# Fitting a minibinder to a Bacteroidota peptidase

The target, a Peptidase A2 domain-containing protein from Bacteroidota, poses a mixed chemical problem: oily side chains lie beside polar loops and exposed backbone, and an 88-residue minibinder must suit them all. Structures and outcomes here are computed predictions about the interface, not measurements.

Target sequence: MTSLKLIQLNFSTGGYNLLARVIINGKPALFLVDTGSAQTVLDTDHMQKFVSQTELKRNARKNLAPGSTSVYSYIANIETLEIGSIVIKDYKATAVDLSHINRAFRGMGNPQVDGLLGCDLLRHCKATLKFEERVLELGALVEPTEAAQNAIIE

Starting binder: QNEVDLFEASSISLLKVLVEQVFSEEIFERFVKNHPSLKKYSYEEVKKALLEELKESKSLEEFKKGLMAKLGMTKKEFYELMRLIMLS

Predicted structure:
């Protein structure tokens, strides 16, 4: 089991106020913890720090239909992703344009983020988020007993 | 290559930040340029409507419906405004 200390943002806006330092292909990265997102994503502009340039040649934003909020997403192959002491190998990360988040964060004086840490990785790491302690506890295999689960049914 | 809908992937809290930090008079002017029926509103009126509706809404769907009703917007106009805030 390991604990990852989180960075609290000074200008909280609900679920976007805790940052995690992770390591992508040996390089430090800053992720916004996002329990409201089903999957982890990388920012397309920042991903060239971490992965090969092949998928960076596309500019999908200019090809979107007028009036649409949809953007193209890409797959980035991450050889190693380290979250605390947990190492995830050959992770296929979704990359999307997060410039709206980073533009807003810049206006607030917050750090720029390289991605959003979503539920796919939080579940994989068996994470428990402790808001008051600003800690992400990882890798604790706590198997709920049958009796404990039955007691919760009420 | 797939697609992600940034509005559907967002949250009320994120939208509040974007309206407060990103939604500018320039973005408003770009928005109403192509939507003449909405030129009757000022930037301040639209920004206030956005923030009030976000404060009152418990879901993205509630926010969408509430703002559309408050400003008399079509669905197309709503998503164009969201696109300008998120992608400009």
């Amino acid at each position: 089991m390991t604990s990852l200390k989180l960075i609290q943002l000074n200008f909280s806006t609900g679920g976007y106020n805790l940052l995690a330092r992770v390591i992508i292909n040996g390089k430090p990265a800053l992720f916004l913890v996002d329990t409201g997102s089903a999957q982890t994503v990388l920012d397309t502009d920042h991903m060239q720090k971490f992965v090969s340039q092949t998928e960076l040649k596309r500019n999908a934003r200019k090809n979107l239909a007028p009036g649409s909020t949809s953007v193209y997403s890409y797959i980035a192959n991450i050889e190693t992703l380290e979250i605390g002491s947990i190492v995830i190998k050959d992770y296929k990360a979704t990359a999307v344009d997060l410039s709206h988040i980073n533009r807003a964060f810049r206006g607030m004086g917050n750090p720029q983020v390289d991605g959003l840490l979503g539920c796919d990785l939080l579940r994989h790491c068996k994470a428990t988020l402790k808001f008051e302690e600003r800690v992400l506890e990882l890798g604790a295999l706590v198997e709920p007993t049958e009796a404990a689960q039955n007691a919760i049914i009420e | 290559q797939n697609e992600v809908d940034l509005f559907e992937a967002s949250s009320i809290s994120l939208l509040k930040v974007l309206v407060e930090q990103v939604f500018s008079e320039e973005i408003f002017e770009r928005f109403v340029k192509n939507h003449p029926s909405l030129k009757k509103y000022s930037y301040e009126e639209v920004k206030k409507a956005l923030l009030e509706e976000l404060k009152e809404s418990k879901s993205l769907e509630e926010f969408k419906k509430g703002l559309m009703a408050k400003l008399g917007m079509t669905k197309k106009e709503f998503y164009e405004l969201m696109r300008l805030i998120m992608l400009s």

Edits always refer to the binder. Each variant is compared with the incumbent, the best design so far.

## Variant 1

Problem: Should V22D + M82Q be avoided?

Solution: Yes, predicted binding drops. Binder V22 packs against target R103 and A104, whereas D22 forms a salt bridge with target R134 in a different pose. Position 82 loses its faint touch on target T69. The new charge pair apparently cannot make up for the original fit.

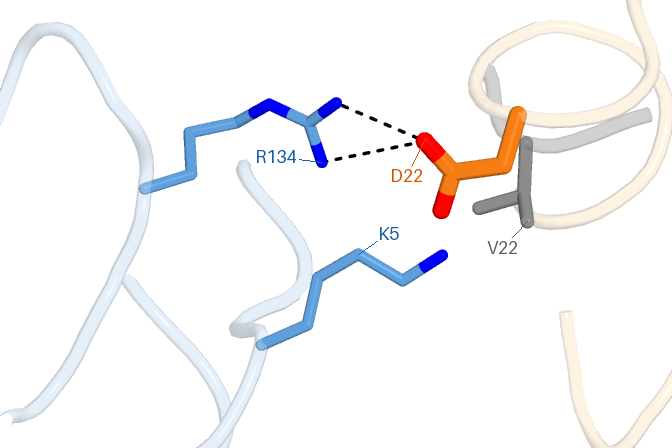
V22D near target K5 and R134, with the old binder overlaid on the new pose (old side chain gray, new orange, target blue). The close-ups each come from a single predicted structure, whose polar contacts are dashed; the text follows the consensus of the predictions, so the two can differ.

## Variant 2

Problem: Would Y79N + R83Y hurt how the binder sticks?

Solution: Yes, it is predicted to hurt badly, and no reliable pose emerges. Binder R83 normally lies against target L64, G67 and S68, hydrogen-bonding to the S68 backbone. A rigid ring may fit that loop poorly, though Y79N could also contribute.

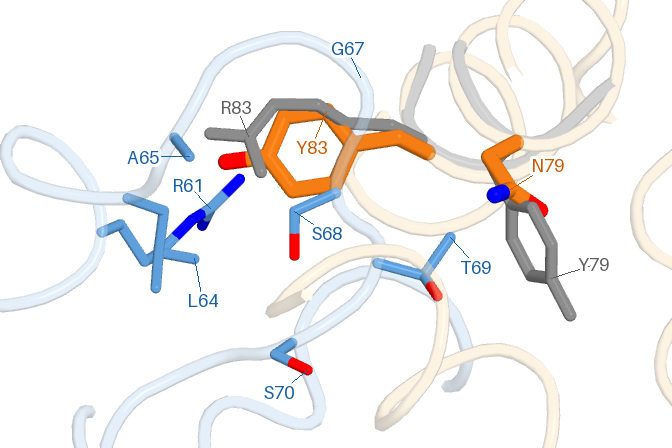
R83Y and Y79N overlaid on the earlier pose, near target L64, G67 and S68.

## Variant 3

Problem: What is the expected affinity change for I85E + M86I?

Solution: A large decrease, with the pose left uncertain. Binder I85 only grazes target R103, while M86 bonds to it through backbone. These contacts do not explain the loss.

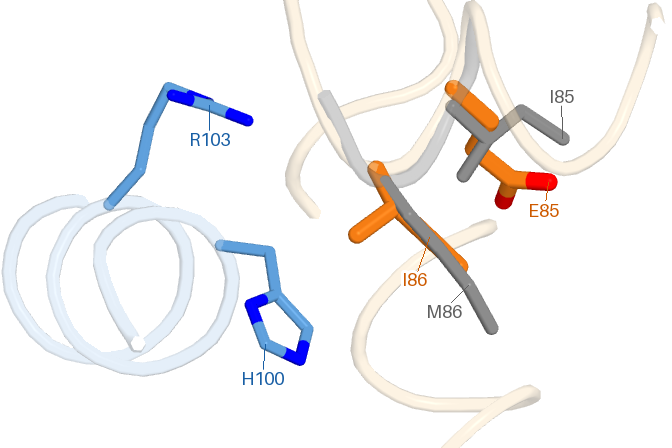
M86I and I85E overlaid on the earlier pose, near target H100 and R103.

## Variant 4

Problem: Plainly, does S13T + L87Y help or harm binding?

Solution: It harms predicted binding severely, leaving no trustworthy pose. Binder S13 makes little contact, but L87 packs on target V71, where tyrosine may be too bulky.

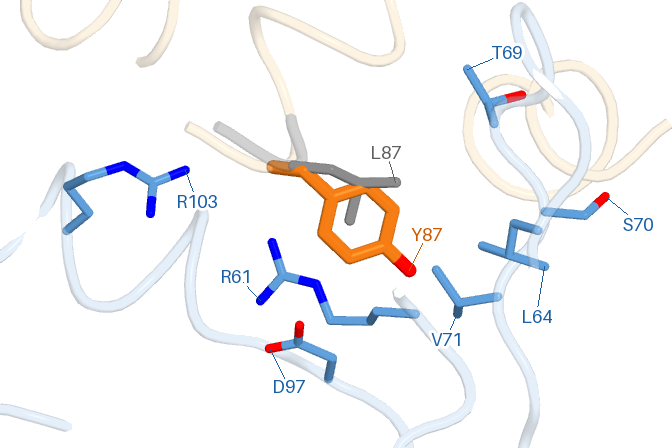
L87Y overlaid on the earlier pose, near target L64 and V71.

## Variant 5

Problem: Does V22N + R83Q hurt binding?

Solution: No, it is predicted to help, and this becomes the incumbent. Binder N22 trades valine's packing for a hydrogen bond to the target's H100 backbone. Q83 bonds to the backbone of target A65, G67 and S68, where arginine bonded only to S68. Neutral amides seem suited to this exposed backbone, though neither edit is tested alone.

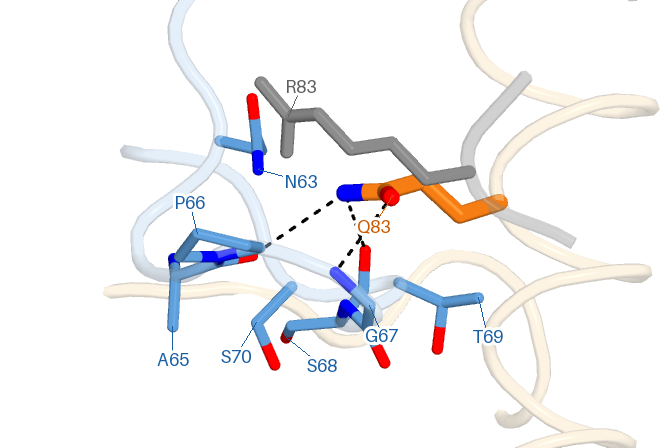
R83Q beside target A65, G67 and S68.

## Variant 6

Problem: Should L18N + E80N be avoided?

Solution: Yes, modelled binding falls sharply. Binder N80 gains a hydrogen bond to the target's G67 backbone, but N18 scarcely reaches target H100, which leucine packed against. Losing that nonpolar cover plausibly outweighs the new bond.

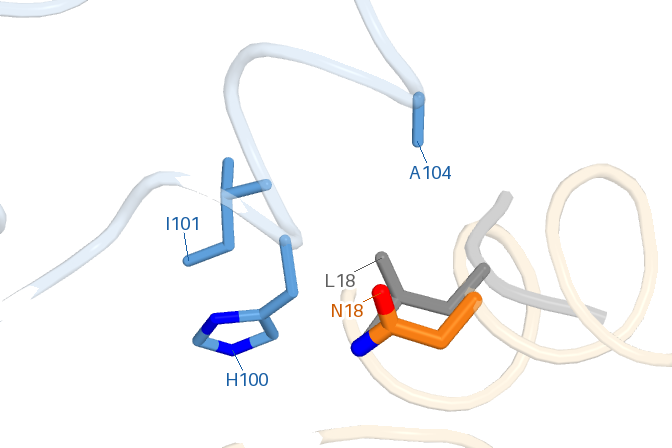
L18N beside target H100, I101 and A104.

## Variant 7

Problem: Would K16I + Y79Q weaken the binder's hold?

Solution: No, likely no real effect, so the incumbent stays. Binder I16 packs on target T13, which lysine only brushed, while position 79 remains marginal to target G67 and T69.

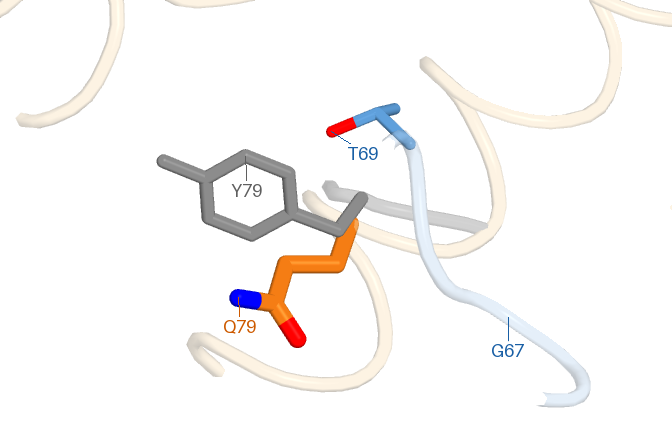
Y79Q near target G67 and T69.

## Variant 8

Problem: How is affinity expected to change with N2K + L6V?

Solution: It falls steeply, and the pose is unreliable. Binder N2 normally pairs its backbone with target S73; L6 pairs with target T69 and packs on V71 and H100. Shorter, branched valine may fail to fill that space.

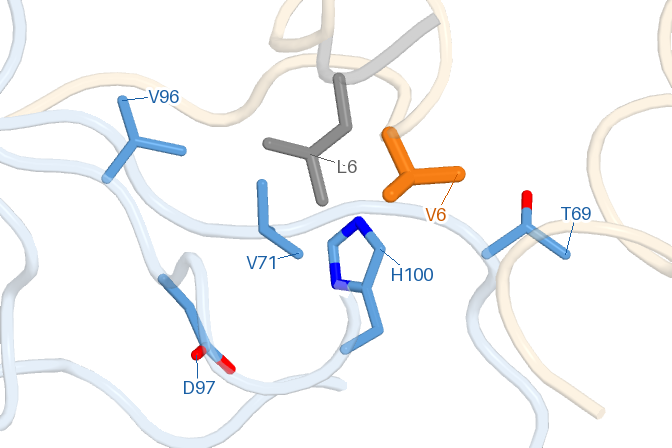
L6V near target T69, V71 and H100.

## Variant 9

Problem: Does L14P + Q83H help or harm?

Solution: It greatly harms predicted binding, and the pose shifts. Binder H83 rests on target T69, without glutamine's bonds to the loop backbone. P14 adds target L32 and L116 to leucine's I101 contact, but proline lacks a backbone NH and may distort the binder's first helix.

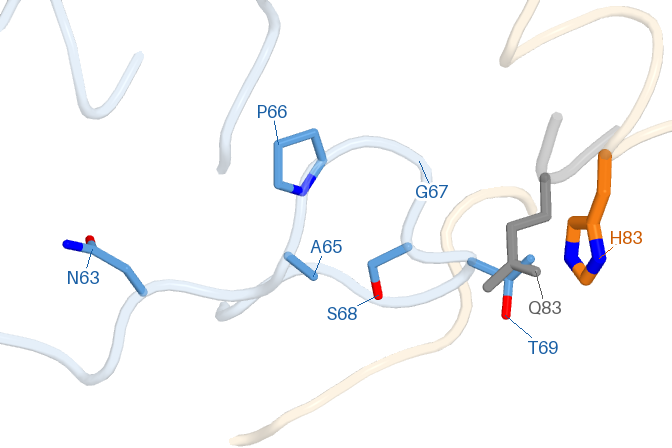
Q83H near target A65, G67, S68 and T69.

## Variant 10

Problem: Does A9I hurt binding?

Solution: No, the predicted gain is large, and A9I joins the incumbent. Binder A9 hardly reaches target D34, S37 and L116, whereas isoleucine packs on S37 and L116. The larger hydrophobic side chain probably fills space that alanine leaves empty. Binder Q21 also gains contact with target G107.

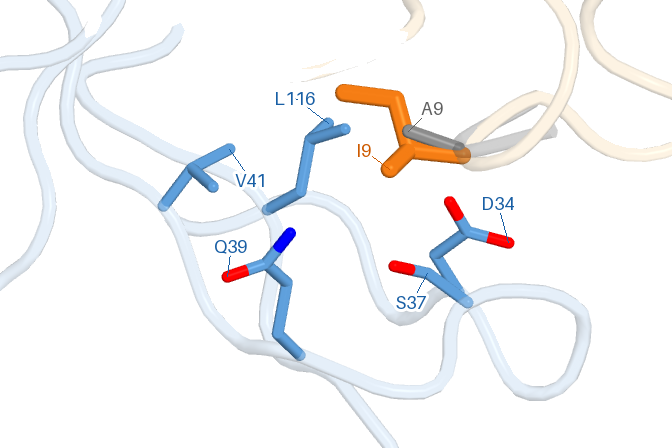
A9I beside target D34, S37 and L116.

## Variant 11

Problem: Is Y79N + S88L one to avoid?

Solution: Yes, computed binding declines. Binder N79 keeps its contact with target G67 and adds a hydrogen bond, but L88 loses serine's backbone bond to target R103. Binder E3, Q21 and E80 also lose packing, so the cost may be spread out.

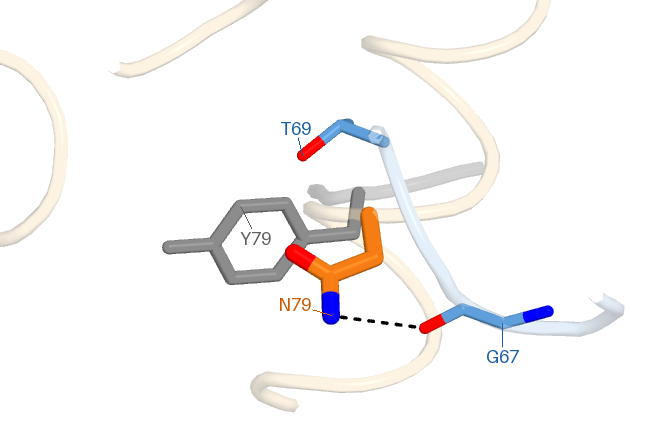
Y79N beside target G67 and T69.

## Variant 12

Problem: Would I9R + I85A hurt the binder's grip?

Solution: Yes, it is predicted to hurt greatly, with no dependable pose. Arginine puts a long, charged side chain where binder I9 packs on target S37 and L116. That is a likely cause, although I85, despite little target contact, could support the binder's fold.

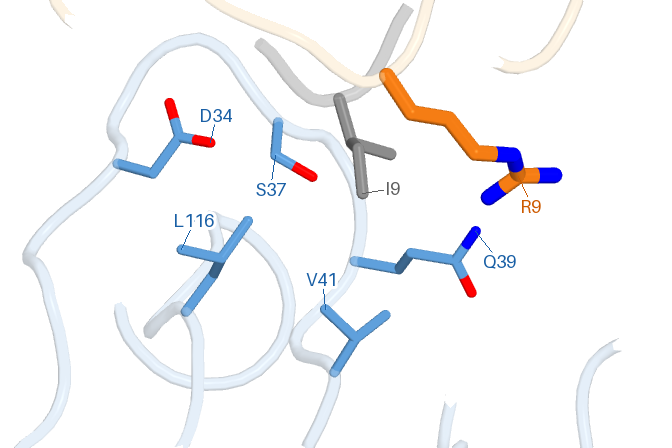
I9R overlaid on the earlier pose, near target D34, S37 and L116.

## Variant 13

Problem: What affinity change is expected from Q21D?

Solution: A large decrease. Binder Q21 spans target A104, G107 and M108, but D21 reaches only A104. Binder L14, V17 and N22 lose contacts too, suggesting that a short, charged residue here unsettles the whole helix's fit.

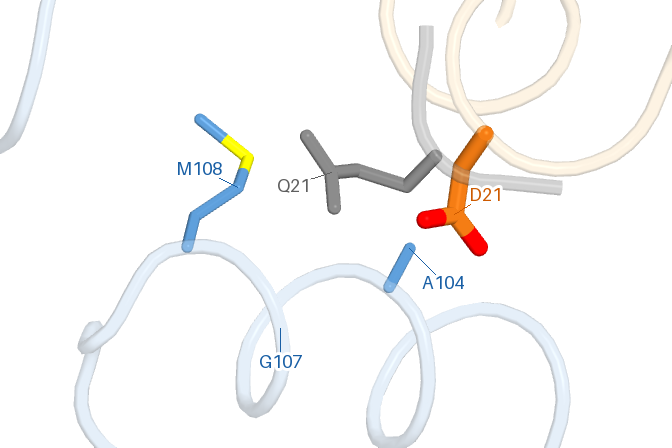
Q21D beside target A104, G107 and M108.

## Variant 14

Problem: Put simply, does L6V + L87K help or harm?

Solution: It does heavy harm to predicted binding, and the pose is doubtful. Both binder leucines normally pack on target V71, with L87 also meeting L64. Shortening one and charging the other probably spoils this hydrophobic cluster. L6V again appears in a large loss, but never alone.

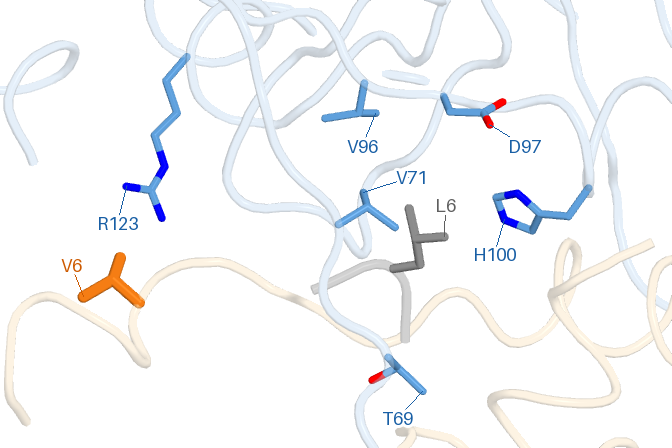
L6V overlaid on the earlier pose, near target T69, V71 and H100.

## Variant 15

Problem: Does N2H hurt binding?

Solution: No, predicted binding is essentially unchanged, and the incumbent stays. Binder H2 loses one bond to target S73 but keeps the backbone pairing, which needs no particular side chain.

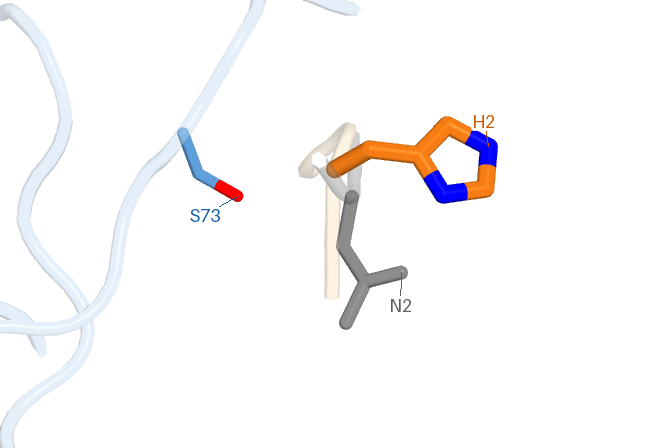
N2H beside target S73.

## Variant 16

Problem: Should N2R be avoided?

Solution: Not necessarily; it is predicted to be neutral and is not carried forward. Binder R2 keeps asparagine's bonds to target S73 and adds packing on I75. This tolerance of positive charge points toward L6V as the trouble in variant 8.

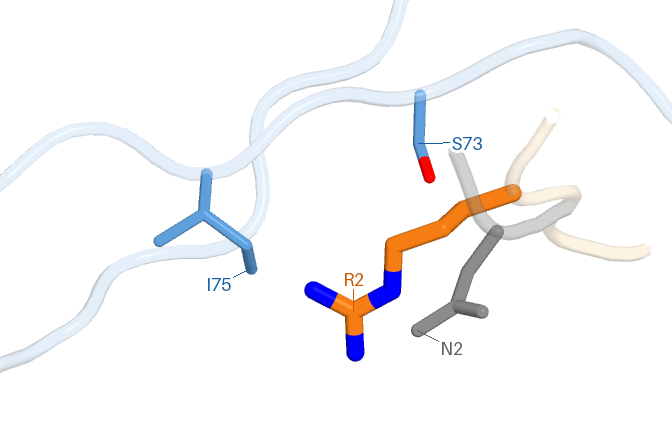
N2R beside target S73 and I75.

## Variant 17

Problem: Would K16Y + M86L hurt how the binder sticks?

Solution: No, it should help, and both edits are kept. Where binder K16 skimmed target T13, tyrosine packs and hydrogen-bonds, as its ring and hydroxyl allow. L86 keeps methionine's contact with target T69 but loses H100, and binder E3 gains a salt bridge to target K62. The credit cannot be divided between the edits.

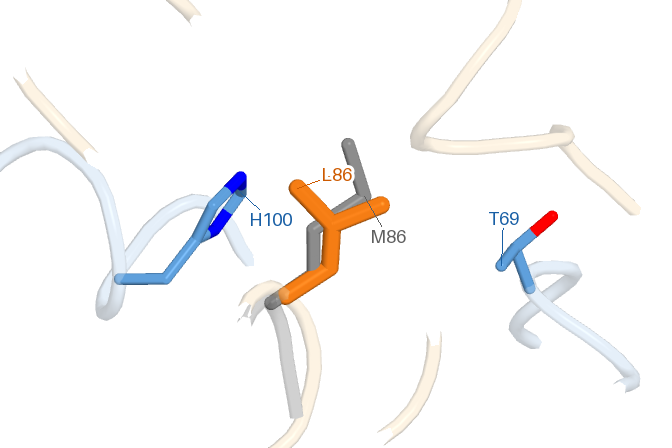
M86L near target T69 and H100.

## What the target wants

The best design carries A9I + K16Y + V22N + R83Q + M86L. It has a confidently modelled interface and is predicted to bind far better than the start.

Final binder: QNEVDLFEISSISLLYVLVEQNFSEEIFERFVKNHPSLKKYSYEEVKKALLEELKESKSLEEFKKGLMAKLGMTKKEFYELMQLILLS

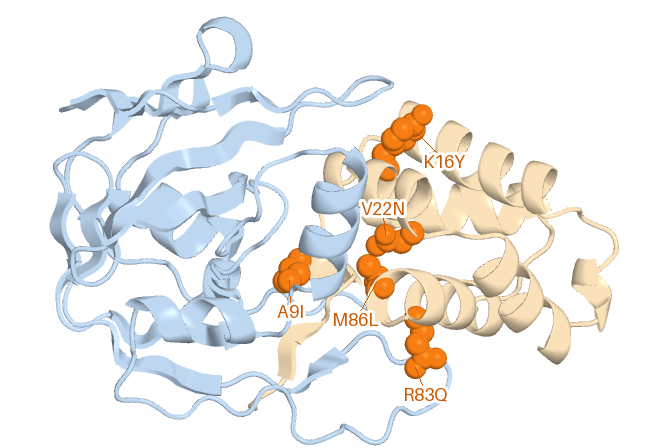
The final complex, with the target pale blue, the binder pale orange and changed side chains as orange spheres.

The predictions favor backbone pairing of binder residues 2, 4 and 6 with target S73, V71 and T69, with latitude in the side chain at 2. They favor hydrophobic packing from binder I9 on target S37 and L116, the clearest single gain, and from leucines at 6, 14, 18 and 87 around target V71, H100 and I101.

Among polar residues, they favor binder N22 and Q83 facing target backbone, Q21 reaching target M108, and Y16 on target T13, with the binder's last residue bonded to target R103.

They disfavor aspartate at binder position 21. On the weaker evidence of paired edits, they also disfavor charge at 9, 22 or 87, shorter side chains at 6 or 18, proline at 14, and aromatic rings at 83 or 87.